Side-chain substitutions in a minibinder against L-2,4-diaminobutyric acid acetyltransferase

The starting design was a 65-residue minibinder that lay with two helices and a short C-terminal tail against its target, a bacterial L-2,4-diaminobutyric acid acetyltransferase. All structures and effects described here came from computational prediction, and none was measured.

Target sequence: MFRHPSIQDAPKIWRLVKESGILDLNSTYCYLILCKHFADTCLIADDNNELLAFVTGYRLPASQNSLFIWQIAVAEQARGRGLALSALKELLRRNAHHNVSFLETTVSPSNTASRALFMSLARDLNTELVEMPGFDESLFPTGNHESEPFIRLGPFDVKNLR

Starting binder sequence: STDYSKFTDAQRNAALTVMMKQFKEAVVENKEAKAAGDKKRAAYAQQRIEDLIETMKEVSSFVPY

In silico complex, binder last:
């Protein structure tokens, strides 16, 4: 079910983001780069070549024990199964050999479901969730984008993950 | 029993907002009960925390992220 992506997965990821209507849609080129060069910090849930869920991210260049989560989505037909939480846990397990002990992301104020997801992950990791100021609205030139506060989980030990 | 698969995304987000507030209150109550040495209050607050987390996991599983 869970595997790291290849470049053939990028169009499916792009389509899932587009169909969500909620996530910022990046270029297909962005997803190709993520799948080619950052595959180890991305994860997909695949069932018979059907994309059920994905997580994209990377380890922070200046803090290699921190995994940054960029985007997560679950296909409509796969919702209600806890795939987003399961994918995050699996991604952390697969990156334990890099001594990842922090997870960071951004969650817009209106995205209550993502905030609840990361609160749940923090509890499963037996760690704290801290919210900090992040990307202010003024950094988004169109003026139609919410701020993106930072959320940080950690320190944690993946061995404590259930 | 509530079937969150039948809610709209707006309704699920509203429910999560309420549950997150209740969770924060339960965490404060647990901390205060432990500081007071009140084992019954602390146990009740801890059970409420666990119940809220499980419900929030269920509700958030029905959204794309």
């Amino acid at each position: 079910m869970f595997r790291h992506p290849s470049i053939q997965d990028a169009p499916k990821i792009w389509r899932l983001v587009k169909e969500s209507g909620i996530l910022d849609l990046n270029s297909t080129y962005c997803y190709l780069i993520l799948c080619k060069h950052f595959a180890d910090t991305c994860l997909i849930a695949d069932d018979n070549n059907e994309l059920l869920a994905f997580v994209t991210g990377y380890r922070l260049p200046a803090s290699q024990n921190s995994l940054f989560i960029w985007q997560i989505a679950v296909a409509e037909q796969a919702r209600g199964r806890g795939l987003a939480l399961s994918a995050l846990k699996e991604l952390l397990r697969r990156n334990a050999h890099h001594n990842v002990s922090f997870l960071e992301t951004t969650v817009s104020p209106s995205n209550t479901a993502s905030r609840a997801l990361f609160m749940s992950l923090a509890r499963d990791l037996n760690t704290e969730l801290v919210e900090m100021p992040g990307f202010d609205e003024s950094l988004f030139p169109t003026g139609n984008h919410e701020s993106e506060p930072f959320i940080r989980l950690g320190p944690f030990d993946v061995k404590n993950l259930r | 029993s509530t079937d969150y698969s039948k809610f709209t995304d707006a309704q699920r987000n509203a429910a999560l907002t309420v549950m997150m507030k209740q969770f924060k209150e339960a965490v404060v109550e647990n901390k205060e009960a432990k500081a007071a040495g009140d084992k019954k209050r602390a146990a009740y607050a801890q059970q409420r925390i666990e119940d809220l987390i499980e419900t929030m996991k269920e509700v958030s599983s029905f959204v794309p992220y």

On the binder's first helix, Asn13, Leu16, Met20 and Phe23 followed a target helix from Thr112 to Met119. On the second, Ile53 rested against target Arg123, while Lys57 touched target Leu85 and Ser120 and formed a salt bridge with Asp124. Binder Ser61 and Phe62 met a target loop at Gly80, and the tail ended with Tyr65 against target Ile72 and Ser114. Each trial was built on, and compared with, the best design so far, called the working design.

In the first trial, with Ser61→Arg, the binder was predicted to hold the target less firmly. Ser61 had sat against target Gly80, their backbones joined by a hydrogen bond, and the variant could not be placed with confidence. Arginine can make the same backbone bond, so its long, charged side chain may have been the obstacle to so close an approach.

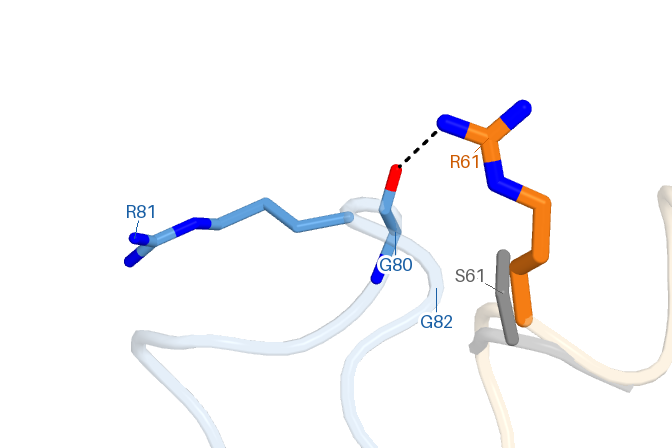
Ser61→Arg beside target Gly80, Arg81 and Gly82, with the old side chain in gray, the new one in orange and target residues in blue. Only one of the repeated predictions is pictured each time, with dashes for its possible hydrogen bonds; the text counts only contacts that most of the models share.

The computed binding call for Phe23→Trp, in the second trial, was essentially no change. Either ring lay against target Met119. Binder Glu50 and Glu54 acquired salt bridges to target Arg123, but neither these nor the larger ring brought a net benefit, and Phe23 was retained.

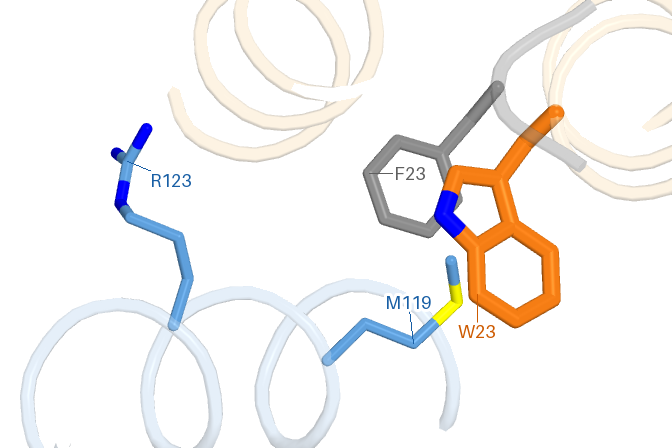
Phe23→Trp with target Met119 and Arg123.

In the third trial, Phe23→Tyr and Phe62→Val within the binding region were predicted to disfavor binding strongly. The two phenylalanines had touched target Met119 and Gly80, respectively, and no reliable arrangement emerged for the variant. One substitution added a hydroxyl and the other exchanged a ring for a branched side chain less suited to a helix, but their effects could not be separated.

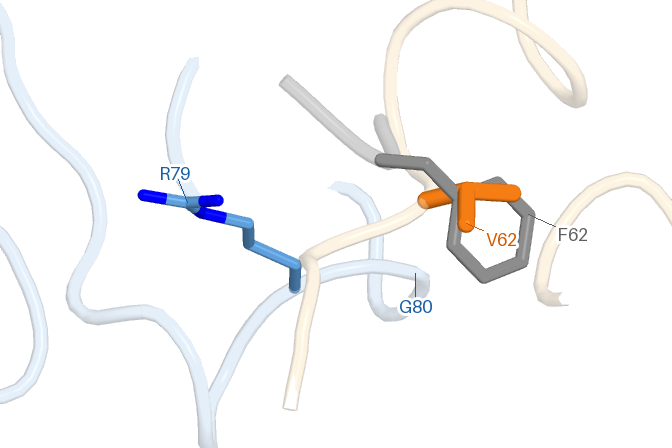
Phe62→Val near target Arg79 and Gly80, with the variant laid onto the earlier design's pose.

Judged against the working design, Ile53→Thr with Pro64→Lys conferred little change in predicted binding in the fourth trial. Threonine still met target Arg123. Lysine kept proline's contacts with target Ile22 and Arg79 and added a hydrogen bond to the backbone of target Ser20. The preserved packing may explain why the pair was tolerated, though it was not carried forward.

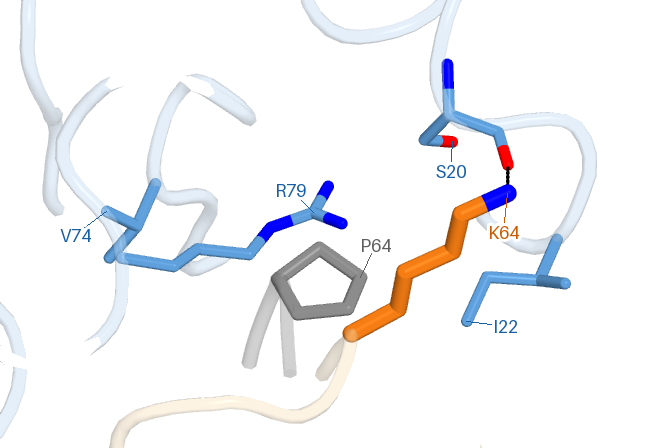
Pro64→Lys among target Ser20, Ile22, Val74 and Arg79.

In the fifth trial, Phe62→Tyr was expected to leave the binder attached about as tightly as before. The ring stayed against target Gly80 and also reached Arg79. The site appeared to accommodate a hydroxyl without profiting from it, and the working design kept phenylalanine.

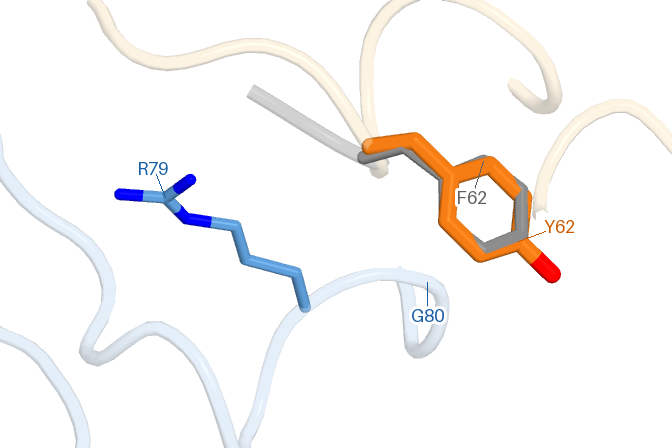
Phe62→Tyr beside target Arg79 and Gly80.

The sixth trial introduced Phe62→Asn, and the predicted outcome for binding was a steep decline. The complex could no longer be modelled with confidence. Since tyrosine had been tolerated, the position probably needed a broad aromatic face, which can lie against the exposed backbone of target Gly80 as a small polar amide cannot.

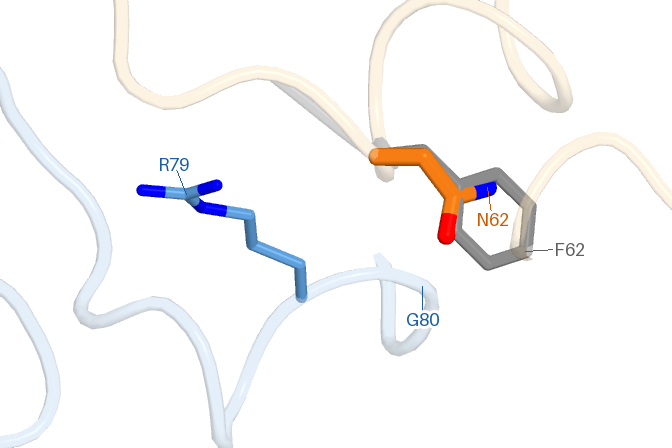
Phe62→Asn beside target Arg79 and Gly80.

With Tyr65→Phe, in the seventh trial, the modelled binder held the target about as firmly. Tyrosine had touched target Ile72 and Ser114 and bonded to the latter through its backbone. Phenylalanine lacked that bond and settled among target Ala84, Ala113, Ser114 and Leu117. The hydroxyl seemed dispensable in this largely nonpolar pocket, but Tyr65 stayed.

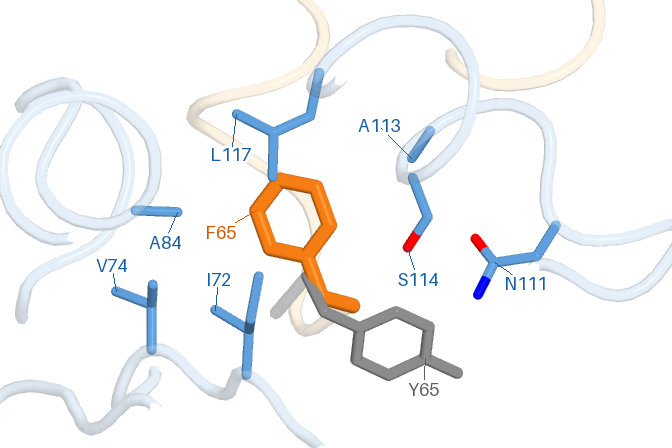
Tyr65→Phe among target Ile72, Val74, Ala84, Asn111, Ala113, Ser114 and Leu117.

For Glu50→Asp with Lys57→Ala, the eighth trial, the computed binding call was a large gain. Glu50 had made no lasting contact, and aspartate only grazed target Arg123. Alanine gave up lysine's contact with target Leu85 and its salt bridge to Asp124, and merely brushed Ser120. Elsewhere, binder Ile53 gained target Met119 and Ser120, and binder Ser60 reached Ala113, while binder Leu16 and Val63 left target Ala116 and Ala113, respectively. Shorter side chains may have let the second helix settle closer, although neither substitution could be credited alone. Both entered the working design.

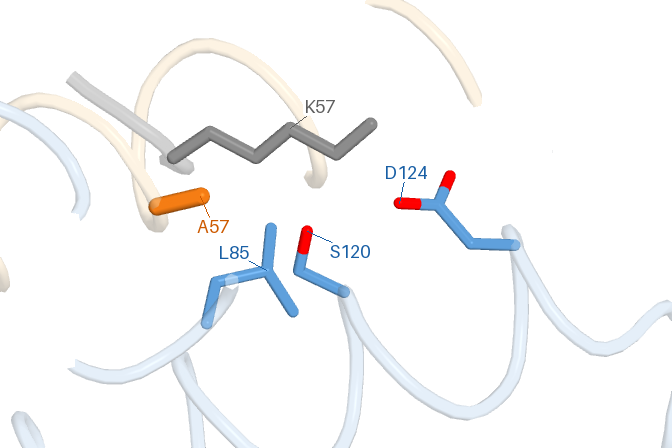
Lys57→Ala with target Leu85, Ser120 and Asp124.

In the ninth trial, Tyr65→Met in the binder's tail was predicted to disfavor binding. In the new working design, tyrosine lay among target Ala84, Ala113, Ser114 and Leu117, with its backbone bonded to Asn111. Methionine kept the bond but lost both alanines, although binder Val63 regained target Ala113. A flexible chain apparently filled the pocket less well than a ring, and it was not adopted.

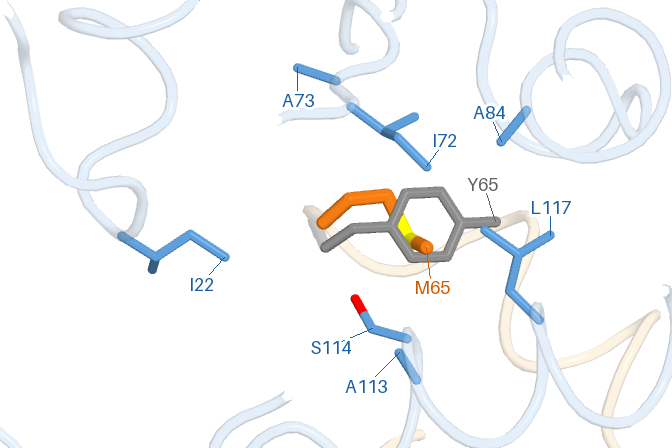
Tyr65→Met among target Ile22, Ile72, Ala73, Ala84, Ala113, Ser114 and Leu117.

Compared with the working design, Leu16→Phe with Met20→Gln conferred greatly diminished predicted binding in the tenth trial. Leu16 had covered target Thr112 and Ala113, and Met20 had spanned target Thr112, Arg115 and Met119. The variant had no dependable placement. Added bulk at one position, added polarity at the other, or both could have disturbed the first helix's nonpolar face.

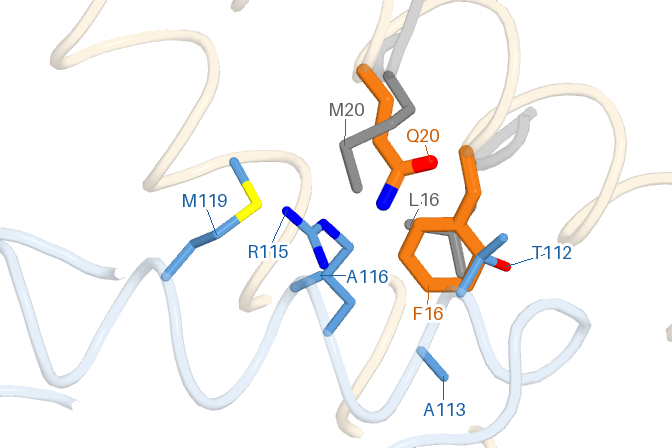
Leu16→Phe and Met20→Gln with target Thr112, Ala113, Arg115, Ala116 and Met119.

Ser60→Met, in the eleventh trial, was expected to leave the binder attached far less tightly. Serine had fitted against target Ala113, whereas the variant's position on the target was uncertain. The likeliest reading was that the helices passed too close here to admit a long side chain without cost.

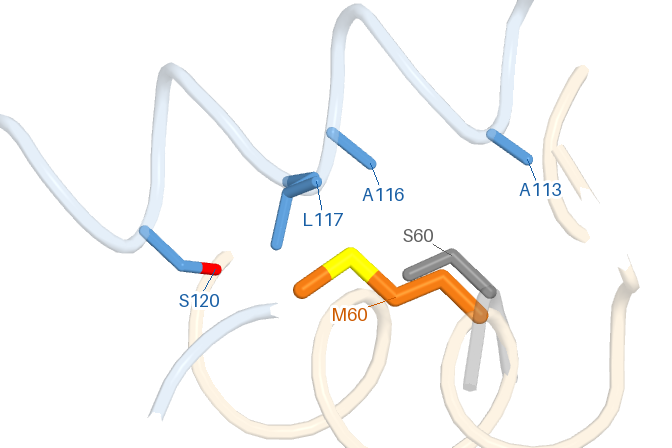
Ser60→Met with target Ala113, Ala116, Leu117 and Ser120.

The twelfth trial combined Leu16→Arg and Glu54→Phe, and the predicted outcome was a sharp decline in binding. Leu16 had rested on target Thr112 and Ala113, while Glu54 had only skimmed target Arg123. No trustworthy complex was obtained. A charge within the first helix's nonpolar contact was a plausible cause, but the phenylalanine could also have contributed.

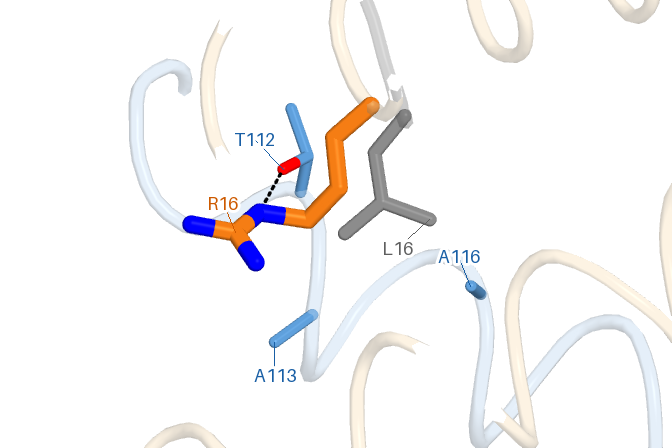
Leu16→Arg near target Thr112, Ala113 and Ala116.

With Met20→Leu, in the thirteenth trial, the binder was predicted to grip the target less firmly. Leucine touched the same target residues, Thr112, Arg115 and Met119. Binder Ile53 lost target Met119, yet binder Asp50 gained a salt bridge to target Arg123 and binder Val63 returned to Ala113. These mixed shifts did not clearly explain the loss, and Met20 was kept.

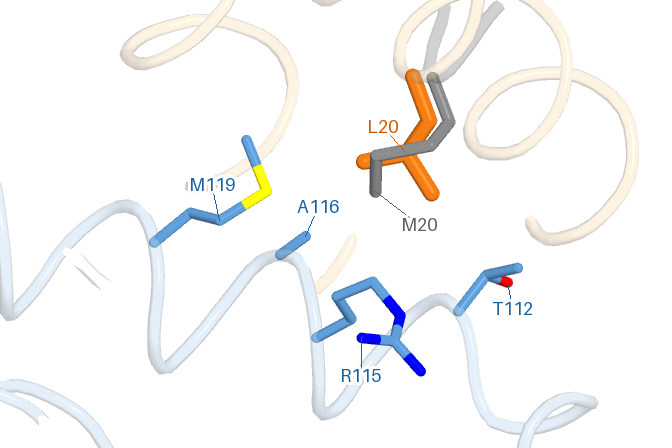
Met20→Leu with target Thr112, Arg115, Ala116 and Met119.

The computed call for Ile53→Ala, in the fourteenth trial, was a large gain in binding. Isoleucine had lain against target Met119, Ser120 and Arg123. Alanine kept the contact with Arg123, and its backbone formed a hydrogen bond to Ser120. On the first helix, Asn13 now met target Thr112, and Leu16 and Met20 reached target Ala116. This suggested that isoleucine had been propping the surfaces apart despite its own contacts. Ala53 joined the working design.

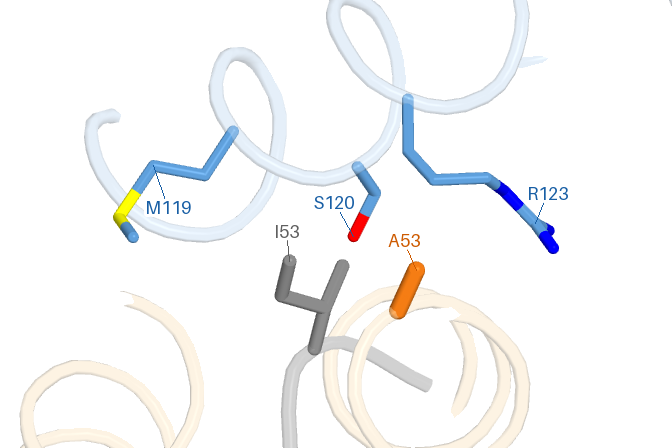
Ile53→Ala with target Met119, Ser120 and Arg123.

In the fifteenth trial, Glu54→Trp on the second helix was predicted to disfavor binding. Glutamate had made only glancing contact with target Arg123, and tryptophan found no consistent partner. The substitution may have removed a loose attraction to the arginine while leaving a large ring unused, and it was set aside.

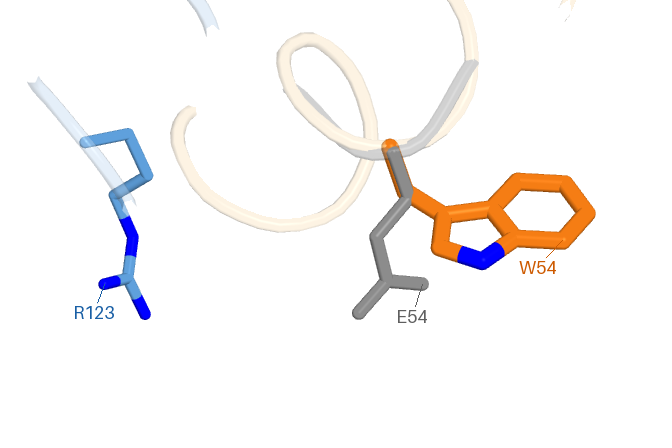
Glu54→Trp near target Arg123.

Judged against the working design, Met20→Leu with Ser60→Met conferred much weaker predicted binding in the sixteenth trial. Leucine preserved the contacts with target Arg115, Ala116 and Met119, while position 60 moved from target Ala113 to Leu85, Ala116 and Leu117. Binder Asn13 and Leu16 lost target Thr112 and Ala116, respectively, and the backbone of binder Ala57 lost a hydrogen bond to target Ser120. Each substitution had been unfavorable alone in the previous working design, so both may have contributed, and neither was kept.

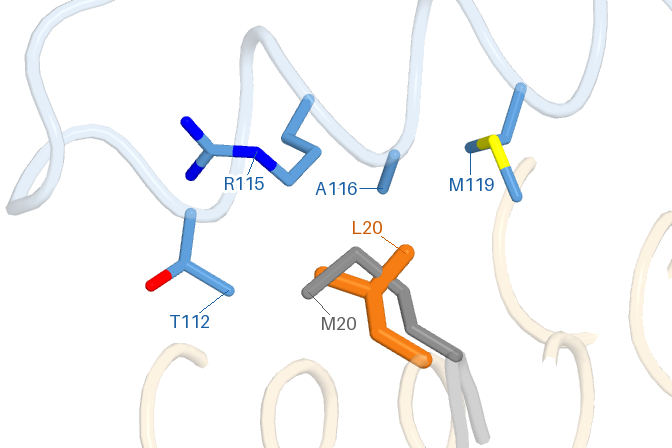
Met20→Leu shown against target Thr112, Arg115, Ala116 and Met119.

In the seventeenth trial, Val63→Leu was expected to leave the binder attached more tightly. Both side chains rested on target Ala113, but binder Tyr65 gained contact with target Ile72 and a backbone hydrogen bond to Ser114. Binder Asn13 and Leu16 parted from target Thr112 and Ala113, respectively. Leucine may have helped indirectly by seating the tail better, and it was carried forward.

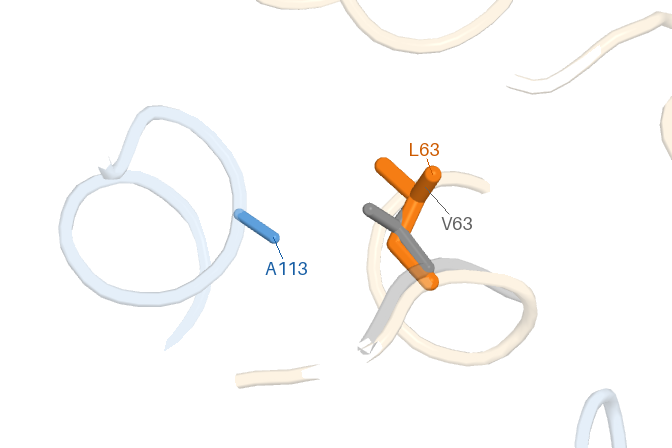
Val63→Leu beside target Ala113.

The best design overall thus carried Glu50→Asp, Ile53→Ala, Lys57→Ala and Val63→Leu. Its predicted binding was far better than that of the start, and its interface was modelled with confidence.

Final binder sequence: STDYSKFTDAQRNAALTVMMKQFKEAVVENKEAKAAGDKKRAAYAQQRIDDLAETMAEVSSFLPY

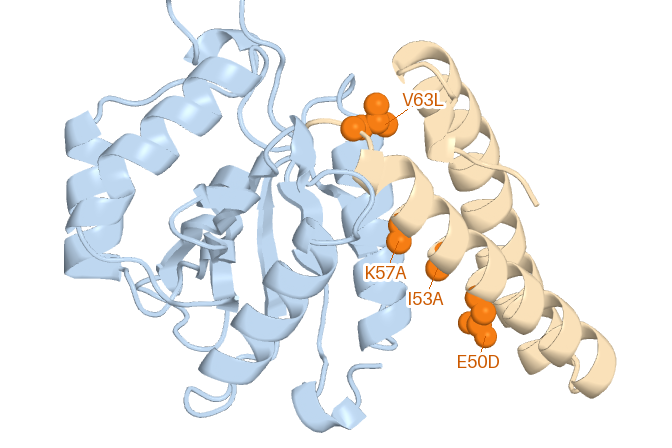
The whole final complex, with the target in pale blue, the binder in pale orange and the side chains that differ from the start as orange spheres.

Taken together, the predictions favored a close fit along the target helix from Thr112 to Arg123, with small side chains on the facing side of the binder's second helix. Ala53 and Ala57 both bonded through their backbones to target Ser120, and Ser60 sat against target Ala113. Binder Asp50 formed salt bridges with target Arg123 and Arg162, although its contribution was never separated from that of Ala57. The first helix supplied larger nonpolar residues, Leu16, Met20 and Phe23, over target Thr112 to Met119, with methionine preferred to leucine at position 20. Binder Lys31 also paired with target Glu128.

Toward the binder's C-terminus, the predictions favored serine at 61 and an aromatic ring at 62 against target Gly80, leucine over valine at 63, and an aromatic ring at 65 in the pocket lined by target Ile72, Ala84 and Leu117. They argued against long side chains at 60 or 61, tryptophan at 54, removal of the ring at 62 or 65, and added bulk at 53, where alanine served better than a side chain that touched more of the target.